The target is a portion of plipastatin synthase subunit D from Eubacteriales, part of the enzymatic assembly line that makes the lipopeptide plipastatin. Its binding site is mostly helical. It combines hydrophobic residues, among them phenylalanine, valine, isoleucines and tyrosine, with polar and acidic ones.

Target sequence: MERIMQEIWKEVLKLQKMPSIGDSFFDLGGNSFLAVQVIAILEEKYGKTIDIIAFYECETIENLVARIENKESLD

The starting design is a minibinder of 91 residues that meets this site with its first two helices.

Starting sequence: PTRDDKMALLLASRIQEHLDIAKEINGQNLDGASEAFKVTIRVFKRNSQNLLEKLKRLNPKDKEVIRVQREGIKKAKELLRVIDKIMEKLN

A model of the two together, with the target as the first chain:
Amino acid sequence: MERIMQEIWKEVLKLQKMPSIGDSFFDLGGNSFLAVQVIAILEEKYGKTIDIIAFYECETIENLVARIENKESLD
Amino acid sequence: PTRDDKMALLLASRIQEHLDIAKEINGQNLDGASEAFKVTIRVFKRNSQNLLEKLKRLNPKDKEVIRVQREGIKKAKELLRVIDKIMEKLN
Repeated sequence: MERIMQEIWKEVLKLQKMPSIGDSFFDLGGNSFLAVQVIAILEEKYGKTIDIIAFYECETIENLVARIENKESLD
Repeated sequence: PTRDDKMALLLASRIQEHLDIAKEINGQNLDGASEAFKVTIRVFKRNSQNLLEKLKRLNPKDKEVIRVQREGIKKAKELLRVIDKIMEKLN
């Protein structure tokens, strides 16, 4: 999941190199609408649902992926 | 400050950012918008609704934060109206 998120963030944020899983989305130049674009890709292409509030609370790929995988395991 | 104080300030700020973005989008010519863009707008609306609902449920203690919370709720409602106008143009 982390590699997929790195690729999405690189594309959406138009980064020159792959982001680290510890980089903050907002430190990399992200904003709320760019976060919405990431959420849309995850939902449409990968069937994963996350809320924008998760971006504000987690900020990093590492934390976001952990939240997604934790939610799936609690079923 | 309490956790709810901090979260209310954060969400009110993010709601203002969403509102500014929504107003900019609504000022554009949206003819020929891609299906990917339309999906993004639907996700934008859903997440904006979630921001409103989360902000409403917070129980901040600081008087200034409570004022910011109330103003943020008003702005979130305006945000949803602007997004609805965007969606009308996309149809």

Each step makes one change to the running best. All structures and binding changes described here are computational predictions rather than experimental observations.

## Step 1: Leu11 to Ile

Changing the binder's Leu11 to Ile, in helix 1, probably impairs predicted binding. Leucine rests against the target's Tyr56, whereas isoleucine makes no lasting contact, and the binder's Arg14 also leaves the target's Phe26. The two side chains are equally large, so shape is the likely cause: isoleucine branches closer to the backbone. Leu11 stays.

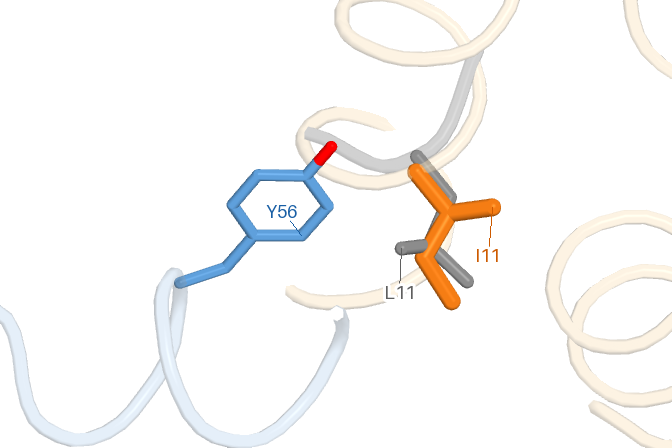
Leu11 to Ile beside the target's Tyr56, with the old side chain in gray, the new one in orange and target residues in blue. These views use one predicted model apiece and draw its polar contacts as dashes; a bond that most other predictions lack is treated as absent in the text.

## Step 2: Glu17 to Ala

With Glu17 to Ala, also in helix 1, the modelled association with the target seems to deteriorate. Glutamate lies against the target's Ser32 and hydrogen bonds to it, including to its backbone. Alanine only grazes Ser32, and the binder's Arg14 again loses the target's Phe26. A methyl group cannot accept hydrogen bonds, which plausibly explains the cost. Glu17 stays.

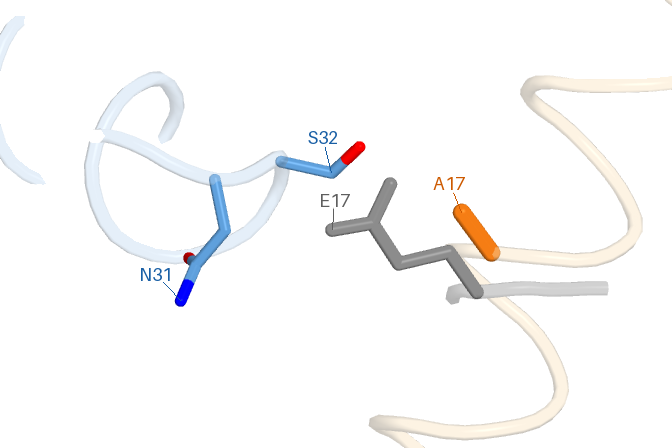
Glu17 to Ala near the target's Asn31 and Ser32.

## Step 3: Asn50 to Asp

Judged against the running best, Asn50 to Asp in helix 2 confers diminished predicted binding. Asparagine touches and hydrogen bonds to the target's Asp51, while aspartate hardly meets it. The binder's Asn47 also loses its hydrogen bond to the backbone of the target's Ile52. Replacing a hydrogen bond donor with a negative charge probably creates repulsion. Asn50 stays.

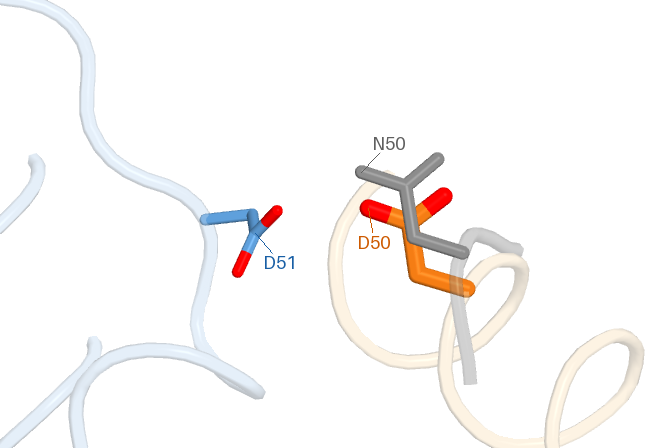
Asn50 to Asp near the target's Asp51.

## Step 4: Glu17 to Tyr

The predicted effect of Glu17 to Tyr is a probable large impairment. Where glutamate hydrogen bonds to the target's Ser32, the tyrosine variant cannot be placed on the target with confidence, so its contacts are unknown. A bulky, neutral ring may be a poor substitute for a carboxylate here. The change is dropped.

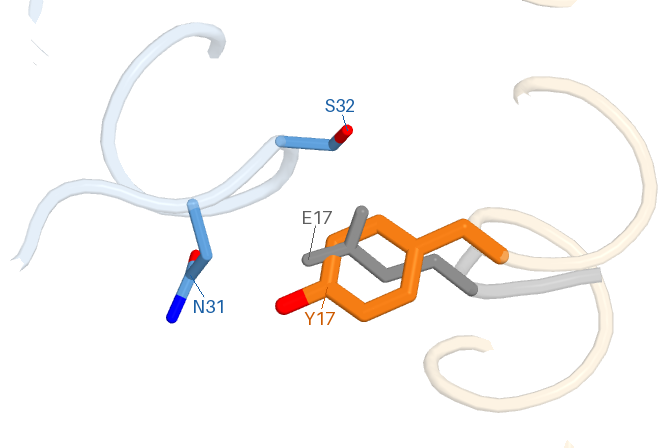
Glu17 to Tyr near the target's Asn31 and Ser32.

## Step 5: Asn47 to Val

With Asn47 to Val in helix 2, the computed association seems to improve greatly. Asparagine touches the target's Ile52 and hydrogen bonds to its backbone. Valine gives up the bond but keeps the contact, and the binder's His18 shifts its packing from the target's Ser32 to Ile52. Burying a compact hydrocarbon against isoleucine is apparently worth more than the polar interaction. This variant becomes the running best.

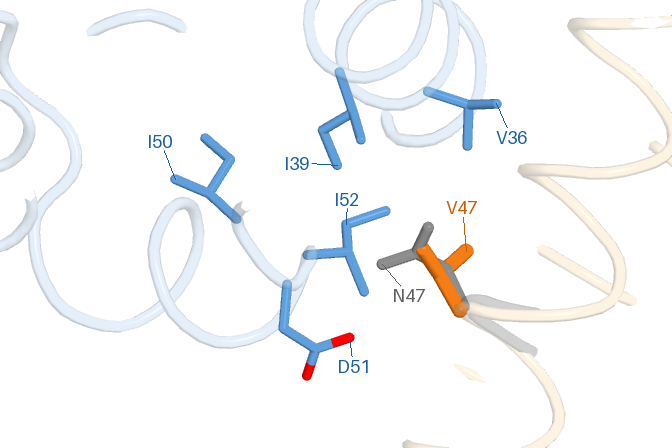
Asn47 to Val among the target's Val36, Ile39, Ile50, Asp51 and Ile52.

## Step 6: Asn50 to Gln

Compared with the new running best, Asn50 to Gln confers weaker predicted binding. Glutamine retains the amide, yet loses the hydrogen bond to the target's Asp51 and only brushes that residue. The binder's Met7 gains contact with the target's Ile53, while its His18 leaves the target's Ile52. The extra methylene may misplace the amide, suggesting that length matters as well as charge. Asn50 stays.

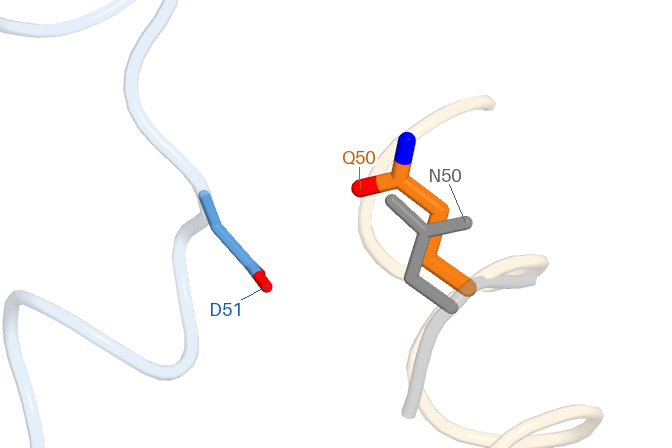
Asn50 to Gln near the target's Asp51.

## Step 7: Arg14 to Gln

Arg14 to Gln in helix 1 is predicted to cause a severe impairment. Arginine lies against the target's Phe26 and Tyr56, but glutamine keeps only Tyr56. The binder's His18 loses its contact with the target's Ile52 and its hydrogen bond to Tyr56, and the binder's Met7 leaves the target's Glu57.

The binder gains a hydrogen bond from Glu17 to the target's Tyr56 and a salt bridge from Lys54 to the target's Asp51, but these evidently do not compensate. An amide may be a poor partner for this aromatic surface. The change is dropped.

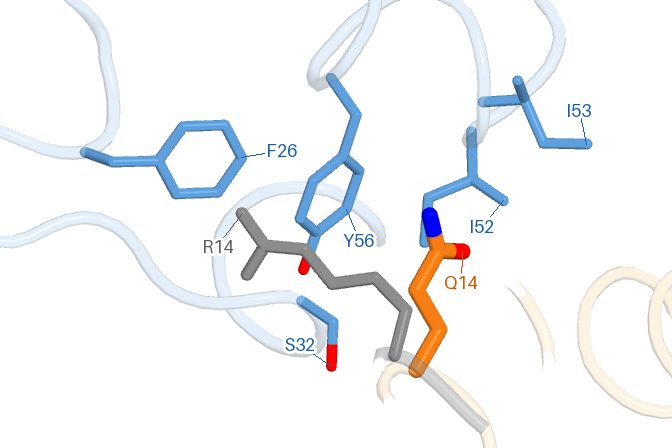
Arg14 to Gln near the target's Phe26, Ser32, Ile52, Ile53 and Tyr56.

## Step 8: Asp31 to Glu

With the binder's Asp31 changed to Glu, the modelled association seems to hold. This position lies in a loop, and neither side chain makes sustained contact with the target. Lengthening an acid away from the interface would be expected to matter little. The running best keeps Asp31.

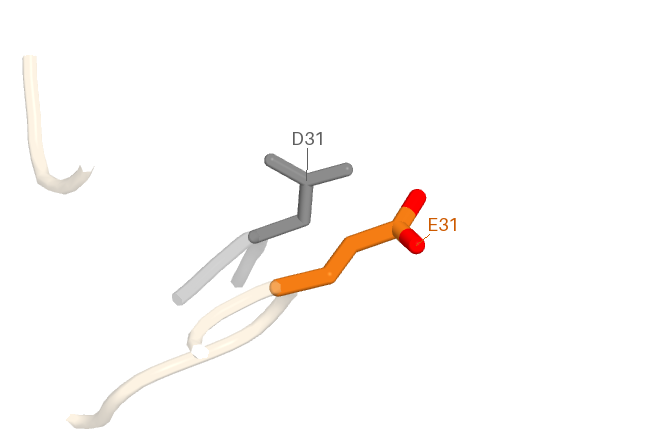
Asp31 to Glu, with no target residue close enough to be drawn.

## Step 9: Phe44 to Thr

Judged against the running best, Phe44 to Thr in helix 2 lowers predicted binding. The phenyl ring sits against the target's Phe33 and Val36, which threonine scarcely reaches. Contacts rearrange along helix 1, and the binder's Val43 loses the target's Ile39. A small, partly polar side chain probably leaves this hydrophobic patch poorly covered. Phe44 stays.

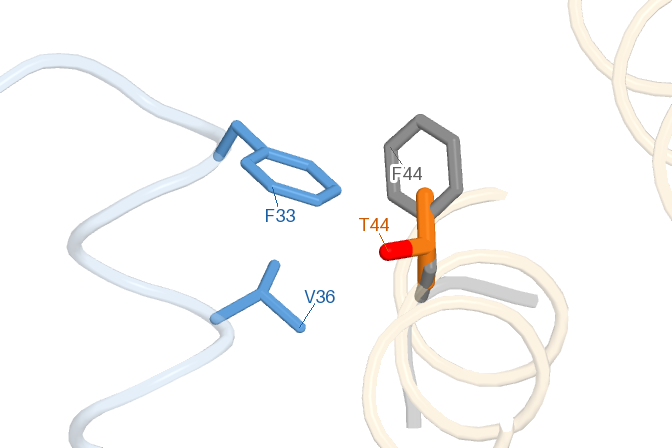
Phe44 to Thr beside the target's Phe33 and Val36.

## Step 10: His18 to Tyr

For His18 to Tyr in helix 1, the prediction is a probable large impairment. Histidine touches the target's Ile52 and hydrogen bonds to Tyr56. Tyrosine keeps a bond to Tyr56, adds one to the backbone of Ser32, and lies against Ser32 and Val36 instead of Ile52.

These local contacts do not explain the result. Elsewhere, however, the binder's Asn50 separates from the target's Asp51 and its Met7 from the target's Glu57, so the larger ring may disturb the overall fit. The change is dropped.

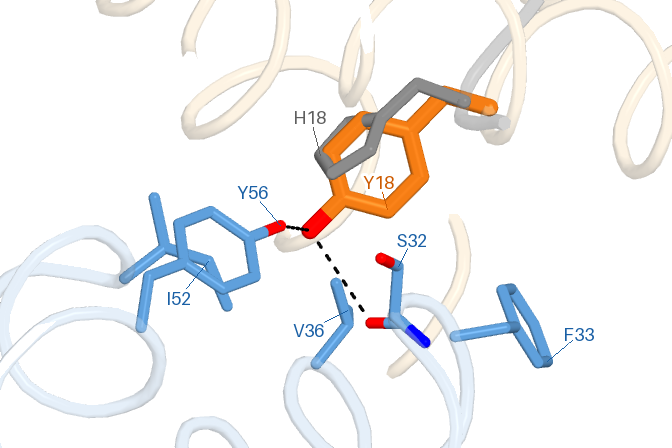
His18 to Tyr among the target's Ser32, Phe33, Val36, Ile52 and Tyr56.

## Step 11: Val47 to Tyr

With Val47 to Tyr, the computed association seems to deteriorate sharply. Valine fits against the target's Ile52, but the tyrosine variant yields no reliable model of the complex. Taken with step 5, this suggests a space that suits a small nonpolar group and has no room for an aromatic ring. Val47 stays.

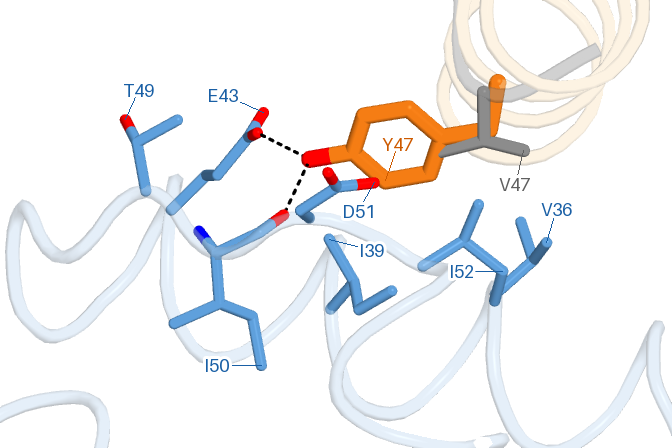
Val47 to Tyr among the target's Val36, Ile39, Glu43, Thr49, Ile50, Asp51 and Ile52.

## Step 12: Glu17 to Arg

Relative to the running best, Glu17 to Arg confers greatly diminished predicted binding. Arginine loses the hydrogen bond to the target's Ser32 and makes only glancing contact with it. The change reverses the charge and replaces an acceptor with a longer donor, either of which could spoil the pairing. It is dropped.

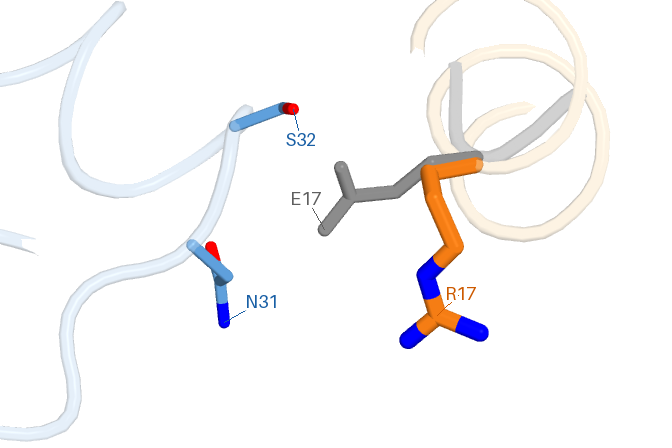
Glu17 to Arg near the target's Asn31 and Ser32.

## Step 13: Glu17 to His

Glu17 to His probably impairs modelled binding. Histidine still lies against the target's Ser32, and the binder's Ile21 now touches that serine too, but the hydrogen bond is gone. Alanine, tyrosine, arginine and histidine all fall short here, which suggests that the carboxylate supplies something that contact alone cannot. Glu17 stays.

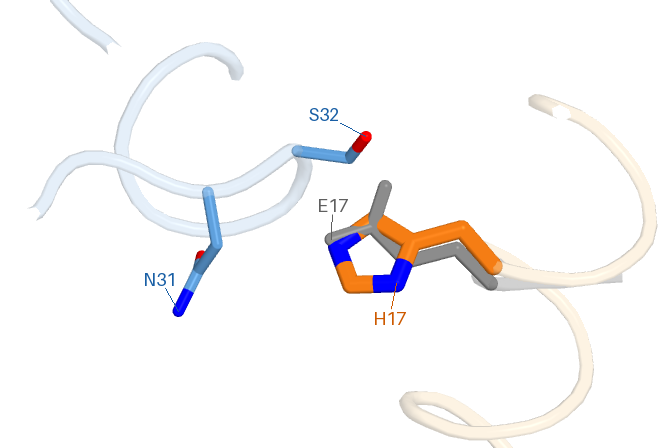
Glu17 to His near the target's Asn31 and Ser32.

## Step 14: Arg46 to Leu

With Arg46 to Leu in helix 2, the predicted association worsens markedly. Arginine forms a salt bridge with the target's Glu43, whereas leucine has no persistent partner. The binder's Met7, His18 and Asn50 also lose contacts, although its Lys54 gains a salt bridge to the target's Asp51. The original charge pair probably helps hold the binder in position. Arg46 stays.

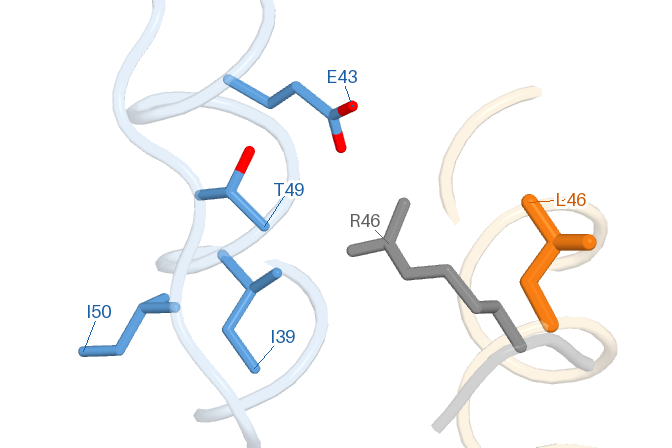
Arg46 to Leu near the target's Ile39, Glu43, Thr49 and Ile50.

## Step 15: Arg14 to Ile

Judged against the running best, Arg14 to Ile confers improved predicted binding. Isoleucine keeps contact with the target's Tyr56 and gives up Phe26. The binder's His18 trades the target's Ile52 and Tyr56 for contact and a hydrogen bond with Ser32, and the binder's Met7 moves from the target's Glu57 to Ile53.

Glutamine lost the same contacts in step 7 with the opposite outcome, so those losses alone cannot decide the result. More likely, a hydrocarbon suits the Tyr56 ring better than an amide does. This variant becomes the running best.

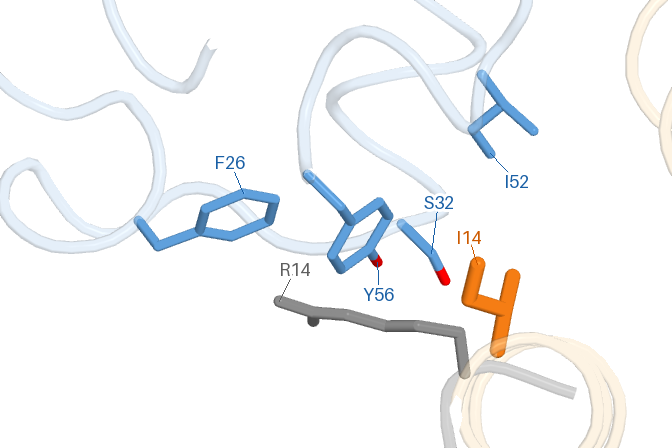
Arg14 to Ile near the target's Phe26, Ser32, Ile52 and Tyr56.

## Step 16: Asp31 to Glu

Tested on the updated binder, Asp31 to Glu is a probable wash for predicted binding. As in step 8, neither acid in this loop engages the target steadily, and the charge is unchanged. Asp31 stays.

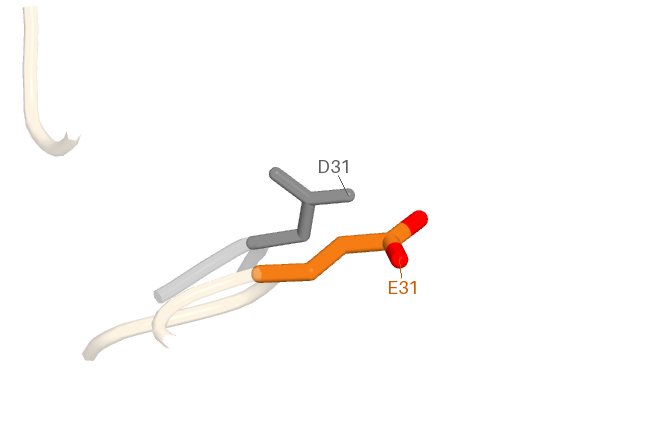
Asp31 to Glu, with no target residue near enough to be shown.

## Step 17: His18 to Ser

With His18 to Ser, the modelled association seems to improve. Serine keeps a hydrogen bond to the target's Ser32 without histidine's packing against it. The binder's Glu17 exchanges a hydrogen bond to Ser32 for one to the target's Tyr56. The binder's Ile21 now reaches the target's Asn31, and its Phe37 reaches the target's Phe33.

A smaller side chain may let the surfaces settle closer together, consistent with the poor result for tyrosine. The change is kept.

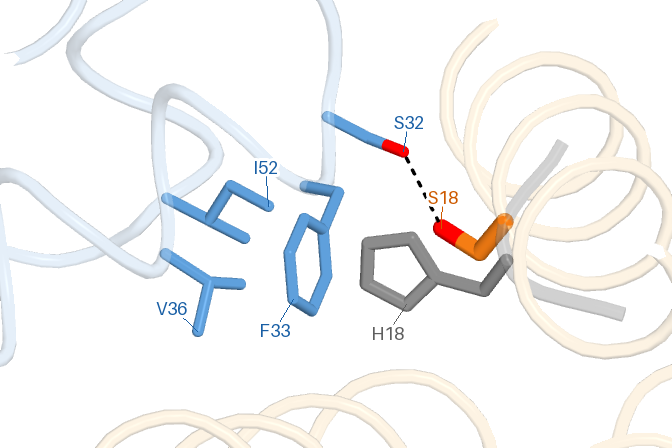
His18 to Ser among the target's Ser32, Phe33, Val36 and Ile52.

## The final design

The best design overall carries Asn47 to Val, Arg14 to Ile and His18 to Ser. It is predicted to bind far better than the starting design, and its interface is modelled with confidence.

Final sequence: PTRDDKMALLLASIIQESLDIAKEINGQNLDGASEAFKVTIRVFKRVSQNLLEKLKRLNPKDKEVIRVQREGIKKAKELLRVIDKIMEKLN

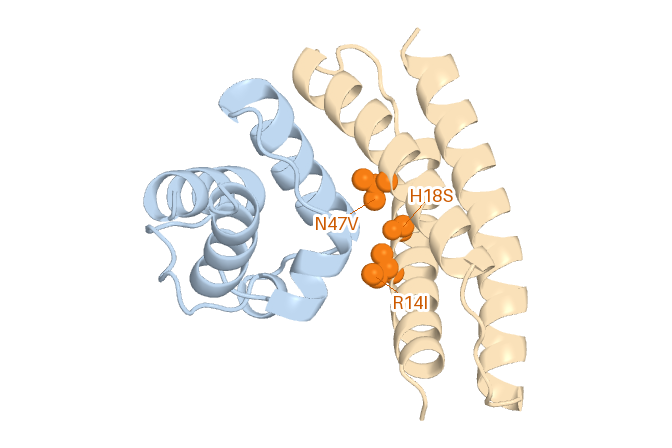
The final complex, with the target in pale blue, the binder in pale orange and the side chains that differ from the start as orange spheres.

## What this target wants from a binder

The predictions favor a closely fitted hydrophobic center. The binder needs a compact nonpolar residue at position 47, with valine meeting the target's Val36 and Ile52, and a large one at 44, with phenylalanine covering the target's Phe33 and Val36. Isoleucine is favored at binder position 14, against the target's Tyr56, and leucine over isoleucine at 11. The binder's Ile21, Ile25, Phe37, Thr40 and Ile41 also surround the target's Phe33, although their contributions are untested.

Around this center, the predictions favor specific polar groups. The binder's Glu17 hydrogen bonds to the target's Ser32 backbone and Tyr56, its small Ser18 bonds to the target's Ser32, and its Arg46 pairs with the target's Glu43. Asparagine is preferred to aspartate or glutamine at binder position 50, although its contact with the target's Asp51 is absent from the final model, where the binder's Lys54 pairs with that acid.

The changes to avoid, according to the predictions, are tyrosine at binder positions 17, 18 or 47, glutamine at 14, a small polar residue at 44, and loss of the charge at 17 or 46. Exchanging one acid for the other at binder loop position 31 makes no appreciable predicted difference.